# Reading substitutions at a nanobody interface with a DUF1048 protein

The target is a DUF1048 domain-containing protein from Bacillota.

Target sequence: MFKWYKKYREEKRDYKLYKKRIAALPEDYKTAMKAIETYLWNFAKGAGMFEILKNVLEMFENAAADNLELKAVIGDDLAEFADNLLNEYPEETWMDKQRTKLRDSIK

Starting nanobody, numbered sequentially along the chain: QVQLQESGGGLVQPGGSLRLSCAASGSTSSIDVMGWYRQAPGKQRELVAAIPSSGITDYADSVKGRFTISRDNAKNTVYLQMNSLKPEDTAVYYCTADNRYNYEEYWGQGTQVTVSS

Backbone model:
Amino acid sequence: MFKWYKKYREEKRDYKLYKKRIAALPEDYKTAMKAIETYLWNFAKGAGMFEILKNVLEMFENAAADNLELKAVIGDDLAEFADNLLNEYPEETWMDKQRTKLRDSIK
Amino acid sequence: QVQLQESGGGLVQPGGSLRLSCAASGSTSSIDVMGWYRQAPGKQRELVAAIPSSGITDYADSVKGRFTISRDNAKNTVYLQMNSLKPEDTAVYYCTADNRYNYEEYWGQGTQVTVSS
């Protein structure tokens, strides 16, 4: 019996499926998903960010299946969309620290 | 990108020993879990041993007590000491390395280990 490798292998499989699901998105959704992924990982404190990313992927999959335009899902500003995701899960990010820096820069 | 180069395979008699080495090169700072898989003719590839950068090893039951995985993080090199070899250990042995952040897998080309009288 493996001490830890069985669980680790399951985590790898879950991640590989996630990447395949991204690859199956329509091109505009795929581009946005990859950009969000790169952006959010810059703020990640740990593995909990992956759960946030999986939720975004599910949202994009459902929207694409319903033939919604990408803009209807994310709005006009992809960075604002991603920031709103971070604000819902501040415990997974250094986001509150960066926002405090931004607010303080013009006081 | 990461390249993996195995060495140390060969022909050995039952009860003998071999030491496999695998050196990683390229973008190695992102590597965490390294390990060894093996594939015997007509069989599926199976994990032999794994070691993360923390050093806490794991082994297949079939090799526990006989095989030891170790790692030199400074050289980005993983080793497999294989003792008390049996004919059923005959296989191509593959070195693997996984990216710490996205679990991307890198594989060596493999090295043949043959245990036969």
């Amino acid at each position: 019996m493996f001490k830890w490798y069985k669980k680790y292998r399951e985590e790898k499989r879950d991640y590989k499926l996630y990447k395949k699901r991204i690859a199956a998105l329509p091109e505009d959704y795929k581009t946005a998903m990859k950009a969000i992924e790169t952006y959010l990982w810059n703020f990640a404190k740990g593995a909990g960010m992956f759960e946030i990313l999986k939720n975004v992927l599910e949202m994009f999959e459902n929207a694409a299946a319903d033939n919604l335009e990408l803009k209807a899902v994310i709005g006009d500003d992809l960075a604002e969309f991603a920031d709103n995701l971070l604000n819902e899960y501040p415990e997974e990010t250094w986001m509150d620290k960066q926002r405090t820096k931004l607010r303080d820069s013009i006081k | 990108q990461v390249q993996l180069q195995e060495s140390g395979g060969g022909l050995v008699q039952p009860g003998g020993s071999l030491r496999l080495s695998c050196a990683a090169s390229g973008s190695t700072s992102s590597i965490d879990v390294m390990g060894w898989y093996r594939q015997a003719p007509g069989k599926q590839r199976e994990l032999v041993a794994a070691i993360p950068s923390s050093g806490i090893t794991d082994y297949a039951d079939s090799v526990k007590g006989r095989f030891t995985i170790s790692r030199d993080n400074a050289k980005n090199t993983v080793y497999l000491q294989m003792n008390s070899l049996k004919p059923e250990d005959t296989a191509v042995y593959y070195c693997t390395a996984d990216n710490r952040y996205n679990y991307e897998e890198y594989w060596g080309q493999g090295t043949q280990v043959t245990v036969s009288s």

All structures and effects described here come from computational prediction, not from measurement.

## Step 1: T57H

Thr57, in the nanobody's CDR2 loop, hydrogen bonds through its backbone to the target's Lys3 and Trp4. Replacing it with histidine is predicted to be harmful, so threonine stays.

His57 makes no lasting contact with the target. Its neighbours suffer too: Ile56 loses its backbone bond to target Trp4, and Asp58 lets go of target Lys3. A side chain can matter even when the backbone makes the contacts, probably by influencing how that backbone lies.

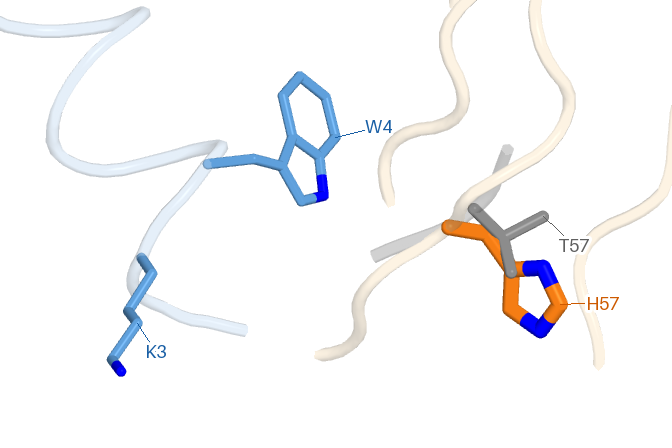
T57H is shown with the old side chain in gray, the new one in orange, and target Lys3 and Trp4 in blue. The close-ups each come from a single predicted structure, whose polar contacts are dashed; some don't hold up in repeat predictions, and the text doesn't count them.

## Step 2: D58R

Asp58 in CDR2 packs against the target from Phe2 through Tyr5 and hydrogen bonds to the backbone of Lys3, Trp4 and Tyr5. Arginine here is predicted to be strongly deleterious and is not kept.

The variant cannot be placed reliably on the target. Aspartate is well suited to accepting hydrogen bonds from backbone NH groups where a loop enters a helix, as the target's chain does here. Long, positively charged arginine presumably cannot fill that role.

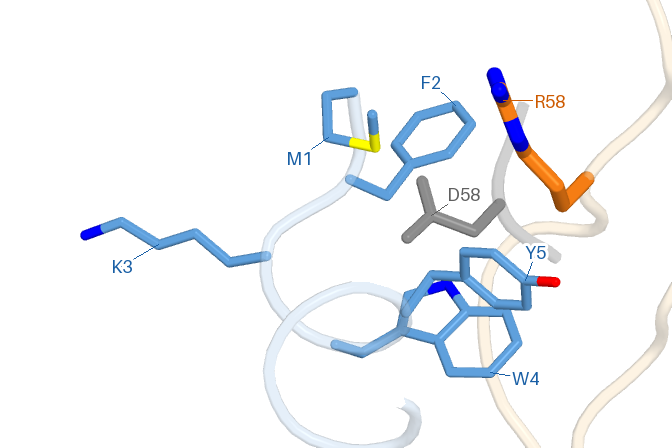
D58R is shown with target residues Met1 through Tyr5.

## Step 3: I56G

Ile56 in CDR2 contacts target Trp4 through a backbone hydrogen bond. Removing its side chain by substituting glycine is predicted to be neutral.

Gly56 makes the same bond, which suggests that the isoleucine side chain contributes little. With nothing gained, the starting sequence remains the best design so far.

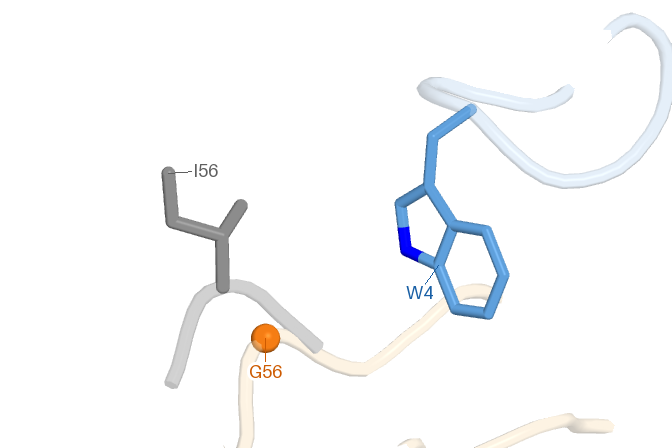
I56G is shown beside target Trp4.

## Step 4: V33A

Val33 in CDR1 rests against the rings of target Trp4 and Tyr8. Trimming it to alanine is predicted to be very harmful, and valine is retained.

No dependable binding geometry emerges. Valine's branched, nonpolar side chain probably fills a space against these rings that alanine's methyl group cannot.

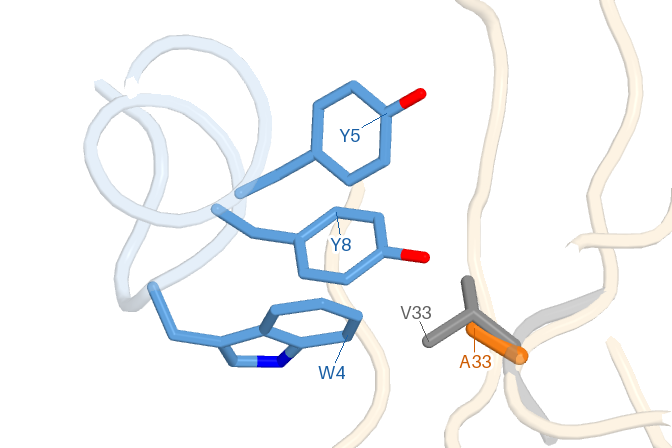
V33A is overlaid on the earlier design's pose, with target Trp4, Tyr5 and Tyr8.

## Step 5: I56V

This substitution shortens the nanobody's Ile56, whose backbone bonds to target Trp4, to valine. The change is predicted to be harmless, though it brings no advantage and is not adopted.

The backbone bond again survives. Since glycine, valine and isoleucine fare alike, side-chain size appears to matter little over this range.

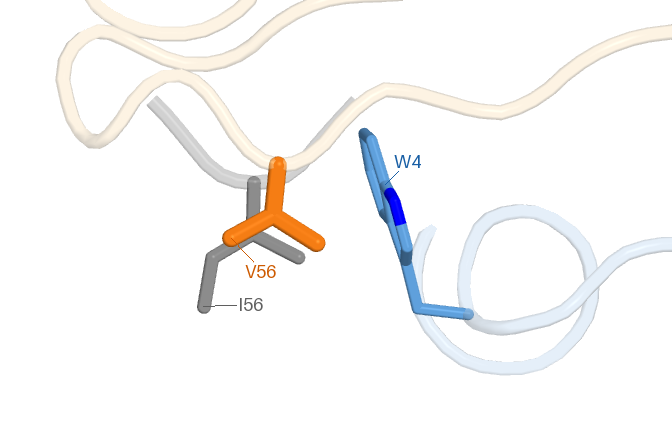
I56V is shown next to target Trp4.

## Step 6: D58W

Tryptophan replaces the nanobody's Asp58, which lies along target Phe2 through Tyr5 and bonds to the backbone there. The substitution is predicted to be deleterious, so aspartate remains.

The modelled complex is too uncertain for new contacts to be read. A large ring might seem a good match for such an aromatic patch, but it probably cannot make up for the carboxylate's hydrogen bonds.

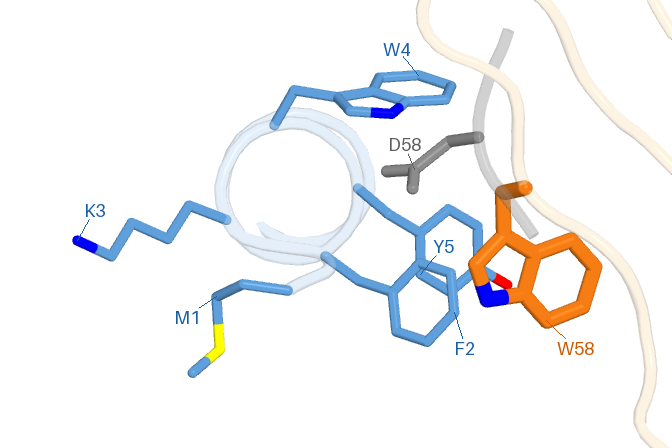
D58W is shown against target residues Met1 through Tyr5.

## Step 7: D58Y

The nanobody's Asp58, hydrogen bonded to the backbone of target Lys3, Trp4 and Tyr5, now becomes tyrosine. This is predicted to be harmful and is set aside.

Tyr58 packs against target Phe2, Trp4 and Tyr5 but makes none of those bonds. In CDR3, Tyr101 and Asn102 gain contact with target Trp41, while nanobody Tyr37, Leu47 and Thr57 lose interactions with target Tyr5, Phe2 and Lys3, respectively. The added packing apparently does not repay these losses.

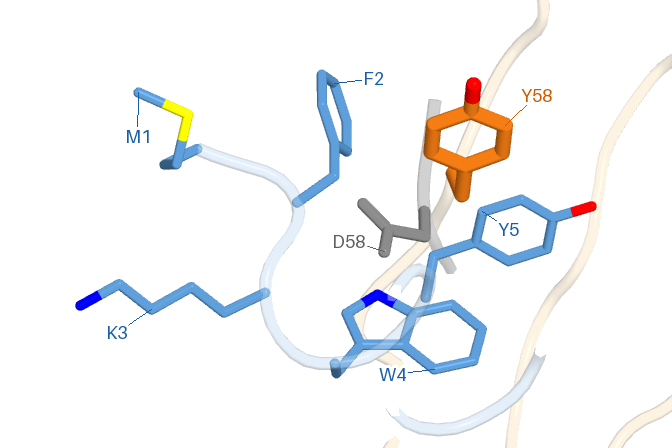
D58Y is shown alongside target residues Met1 through Tyr5.

## Step 8: N102L

Asn102 in CDR3 only grazes target Tyr15. Leucine in its place is predicted to be deleterious, leaving the best design so far unchanged.

Leu102 finds no consistent partner, and the nanobody's Thr57 loses its backbone bond to target Trp4. The local contacts do not readily explain the result.

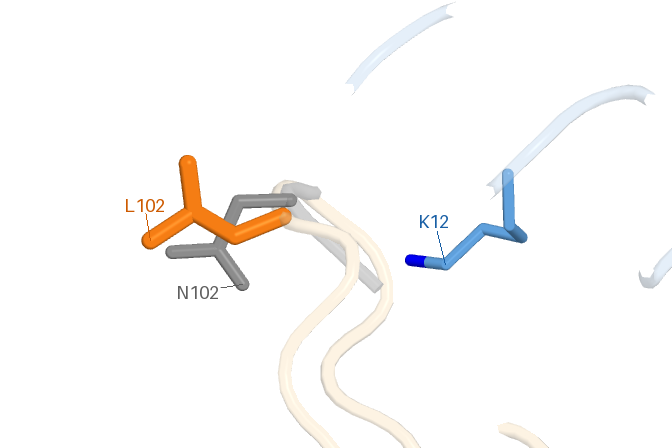
N102L is shown near target Lys12, with the old binder overlaid on the new pose.

## Step 9: D98F

Asp98 in CDR3 packs against target Tyr8, hydrogen bonds to it, and forms a salt bridge with target Lys12. A change to phenylalanine is predicted to be very harmful and is dropped.

The prediction settles on no trustworthy arrangement. Phenylalanine gives up aspartate's polar interactions, and in this design its ring presumably gains too little in return.

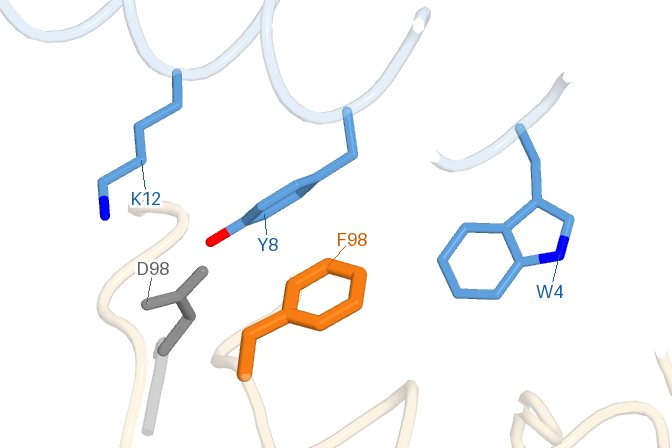
D98F is shown with target Trp4, Tyr8 and Lys12.

## Step 10: Y103V

Tyr103 in CDR3 lies against Tyr8, Lys12 and Tyr15 on the target helix. Exchanging it for valine is predicted to be beneficial, and Y103V is carried forward.

Val103 sits farther along the helix, against target Tyr15, Lys16 and Lys19. Nanobody Asp98 switches its salt bridge from target Lys12 to Arg9. That lysine also loses its salt bridge to nanobody Glu105 but gains a bond to the backbone of Asn99, while framework Tyr37 adds packing against target Tyr5. The smaller side chain may let CDR3 settle more comfortably along the helix.

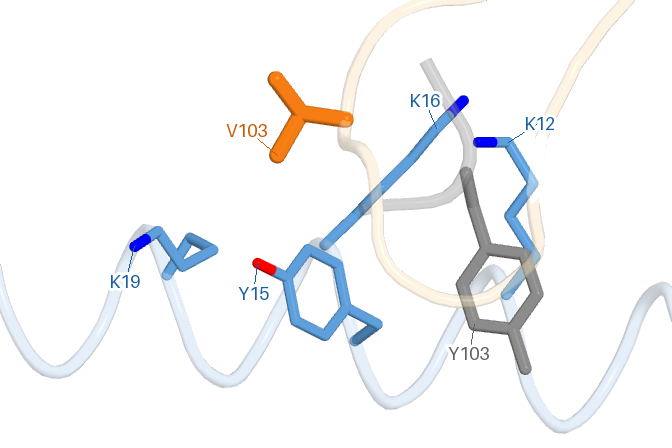
Y103V is shown with target Lys12, Tyr15, Lys16 and Lys19, with the old binder overlaid on the new pose.

## Step 11: D58N

In the Y103V design, Asp58 still bonds to the backbone of target Lys3, Trp4 and Tyr5. Asparagine, similar in size but uncharged, is predicted to be strongly deleterious and is not adopted.

Asn58 retains packing with target Phe2, Trp4 and Tyr5 but loses the backbone bonds. Nanobody Leu47 also parts from target Phe2, and Thr57 loses its bond to target Lys3. Because the shape hardly changes, this comparison points to the carboxylate itself as the important feature.

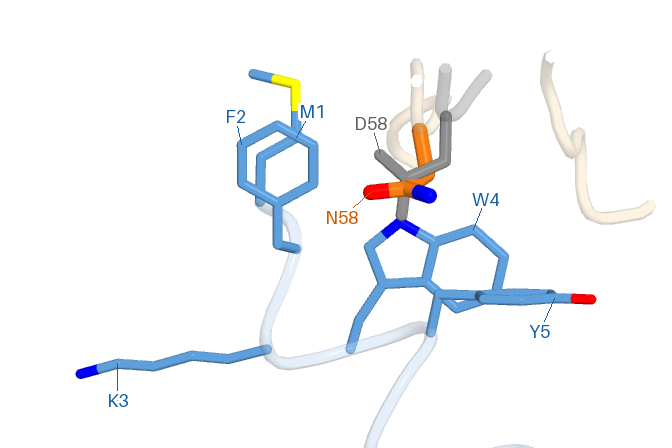
D58N is shown beside target residues Met1 through Tyr5.

## Step 12: E105L

Glu105 in CDR3 now forms salt bridges with target Arg9 and Lys16 and packs against Lys12 and Lys16. Substituting leucine is predicted to be harmful, so glutamate stays.

Leu105 touches only target Arg9. Nanobody Asp32 and Val33 gain contacts with target Tyr8 and Tyr5, respectively, but framework Tyr37 loses its hold on Tyr5. This basic stretch of helix likely suits an acidic partner better than a nonpolar one at this position.

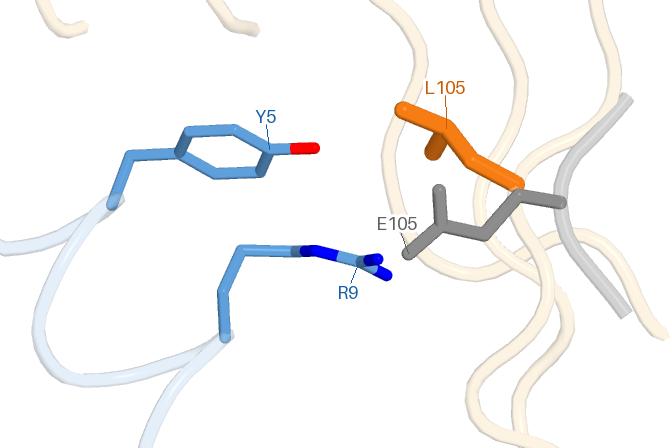
E105L is shown with target Tyr5 and Arg9, with the old binder superimposed on the new pose.

## Step 13: A50P

Ala50, at the start of CDR2, nestles against target Trp4 and Tyr5. Proline at this site is predicted to be deleterious and is not kept.

Pro50 preserves that packing and also reaches target Phe2. However, nanobody Ile56 and Thr57 lose their backbone bonds to target Trp4 and Lys3, respectively. Proline's rigid ring may distort CDR2, gaining a local contact at the expense of bonds farther along.

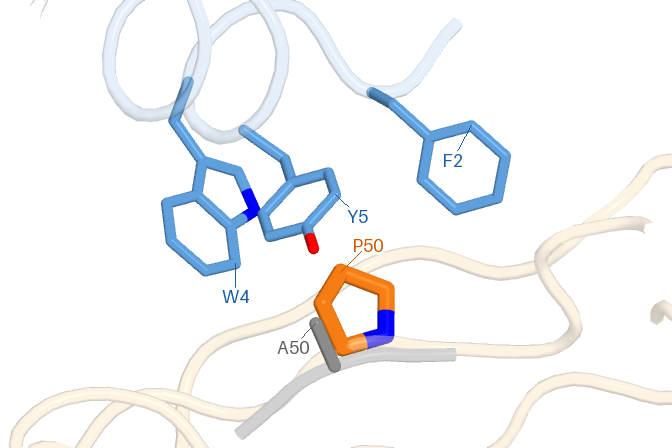
A50P is shown with target Phe2, Trp4 and Tyr5.

## Step 14: D98W

In the best design so far, Asp98 hydrogen bonds to target Tyr8, packs against Tyr8 and Lys12, and forms a salt bridge with Arg9. Tryptophan here is predicted to be very helpful, and D98W joins Y103V.

Trp98 spreads across target Tyr5, Tyr8, Arg9 and Lys12. Nanobody Arg100 trades its backbone bond to target Tyr8 for a side-chain one, while Tyr101 gains a hydrogen bond to target Glu11 and packing with Gly46. Nanobody Val103 and Glu105 give up some packing.

The broad indole probably covers the tyrosine rings and the nonpolar stems of arginine and lysine well enough to outweigh the lost salt bridge. Phenylalanine fares very differently in step 9, but that design lacks Y103V, so the contrast could reflect the ring, the surrounding loop or both.

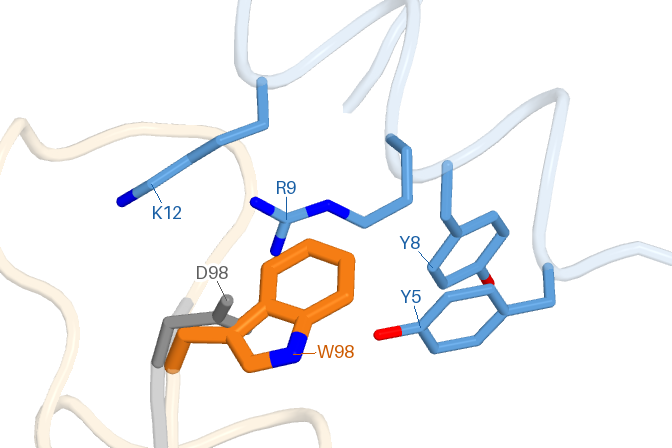
D98W is shown with target Tyr5, Tyr8, Arg9 and Lys12.

## Step 15: D58K

Lysine takes the place of the nanobody's Asp58, which still packs along target Phe2 through Tyr5 and bonds to the backbone there. The effect is predicted to be very harmful, and aspartate is retained.

The variant has no well-defined position on the target. Like the other replacements here, lysine lacks the carboxylate that seems to secure the target backbone.

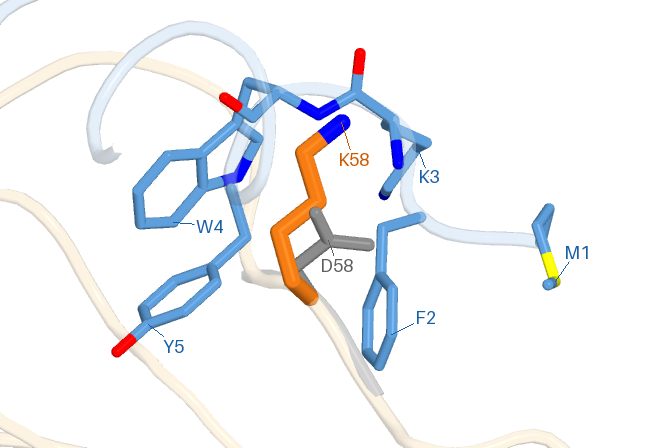
D58K is overlaid on the earlier design's pose, with target residues Met1 through Tyr5.

## Step 16: N99T

Asn99 in CDR3 uses its backbone to hydrogen bond to target Lys12. Changing it to threonine is predicted to be strongly deleterious, so asparagine stays.

Thr99 keeps that bond, and nanobody Asp32 and Trp98 gain bonds to target Tyr8 and Tyr5, respectively. Yet nanobody Arg100 loses its bond and packing with target Tyr8, and Thr57 its bond to target Lys3. Threonine's branching near the backbone may reshape CDR3, although the contacts do not fully explain so large an effect.

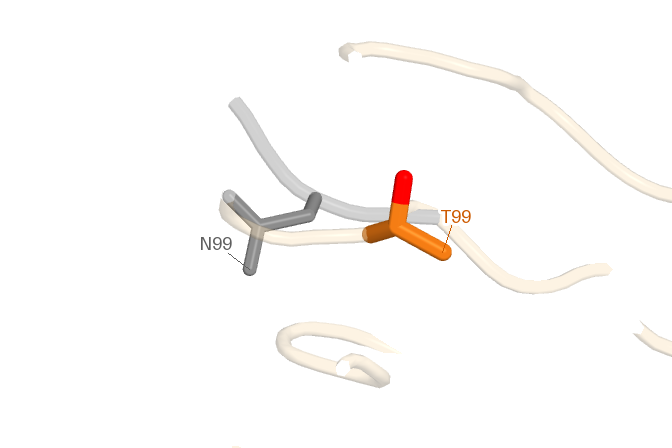
N99T is shown with the old binder overlaid on the new pose and no target residue near enough to draw.

## Step 17: T57I

The nanobody's Thr57, whose backbone bonds to target Lys3 and Trp4, becomes isoleucine. This substitution is predicted to be very harmful and is discarded.

No reliable complex is obtained. Isoleucine keeps threonine's branching but, like histidine, is larger and lacks the hydroxyl. Small size or the hydroxyl may therefore help hold this segment in place.

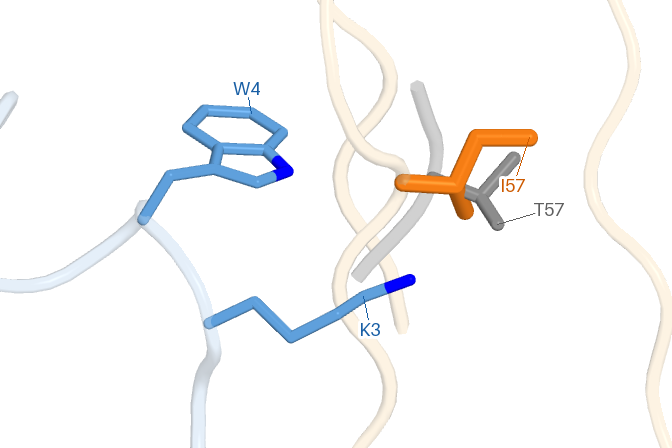
T57I is overlaid on the earlier design's pose, with target Lys3 and Trp4.

## The resulting design

The best design overall carries Y103V and D98W. It is predicted to be a large improvement on the start, and its interface is modelled with confidence.

Final sequence: QVQLQESGGGLVQPGGSLRLSCAASGSTSSIDVMGWYRQAPGKQRELVAAIPSSGITDYADSVKGRFTISRDNAKNTVYLQMNSLKPEDTAVYYCTAWNRYNVEEYWGQGTQVTVSS

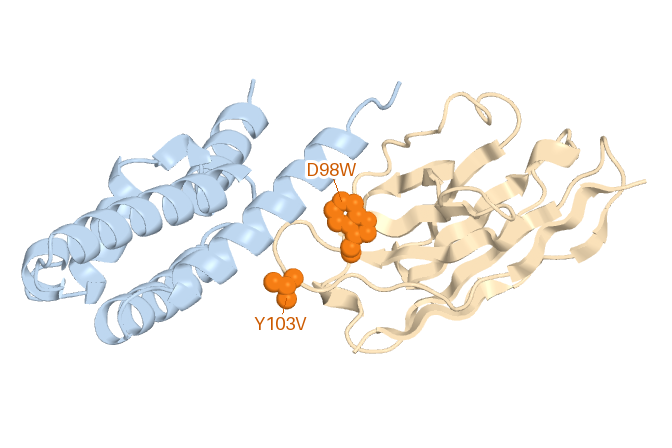
The whole final complex is shown with the target in pale blue, the nanobody in pale orange, and the D98W and Y103V side chains as orange spheres.

## What this target wants from a binder

At the target's N-terminus, the predictions favor a short carboxylate at nanobody position 58 to engage the backbone, with threonine beside it at 57. Nanobody Val33, Leu47, Ala50 and Pro52 supply nonpolar packing for the target's aromatic cluster of Phe2, Trp4, Tyr5 and Tyr8, and framework Tyr37 bonds to target Tyr5. Nanobody position 56 tolerates smaller side chains.

Along the target helix, the predictions favor a broad tryptophan at nanobody position 98 together with a compact valine at 103, asparagine at 99 and 102, and an acidic residue at 105 facing target Arg9. In the final model, nanobody Arg100 and Tyr101 also engage target Glu11, and Tyr101 reaches target Trp41 and Phe50, though no substitution tests either position.

The predictions argue against replacing the nanobody's Asp58, even with asparagine, and against shrinking Val33, enlarging Thr57 or introducing proline at 50. They also disfavor threonine at 99, leucine at 102 or 105, and phenylalanine at 98, at least alongside Tyr103. Above all, they favor new packing that leaves the hydrogen bonds between CDR2 and the target's N-terminus intact.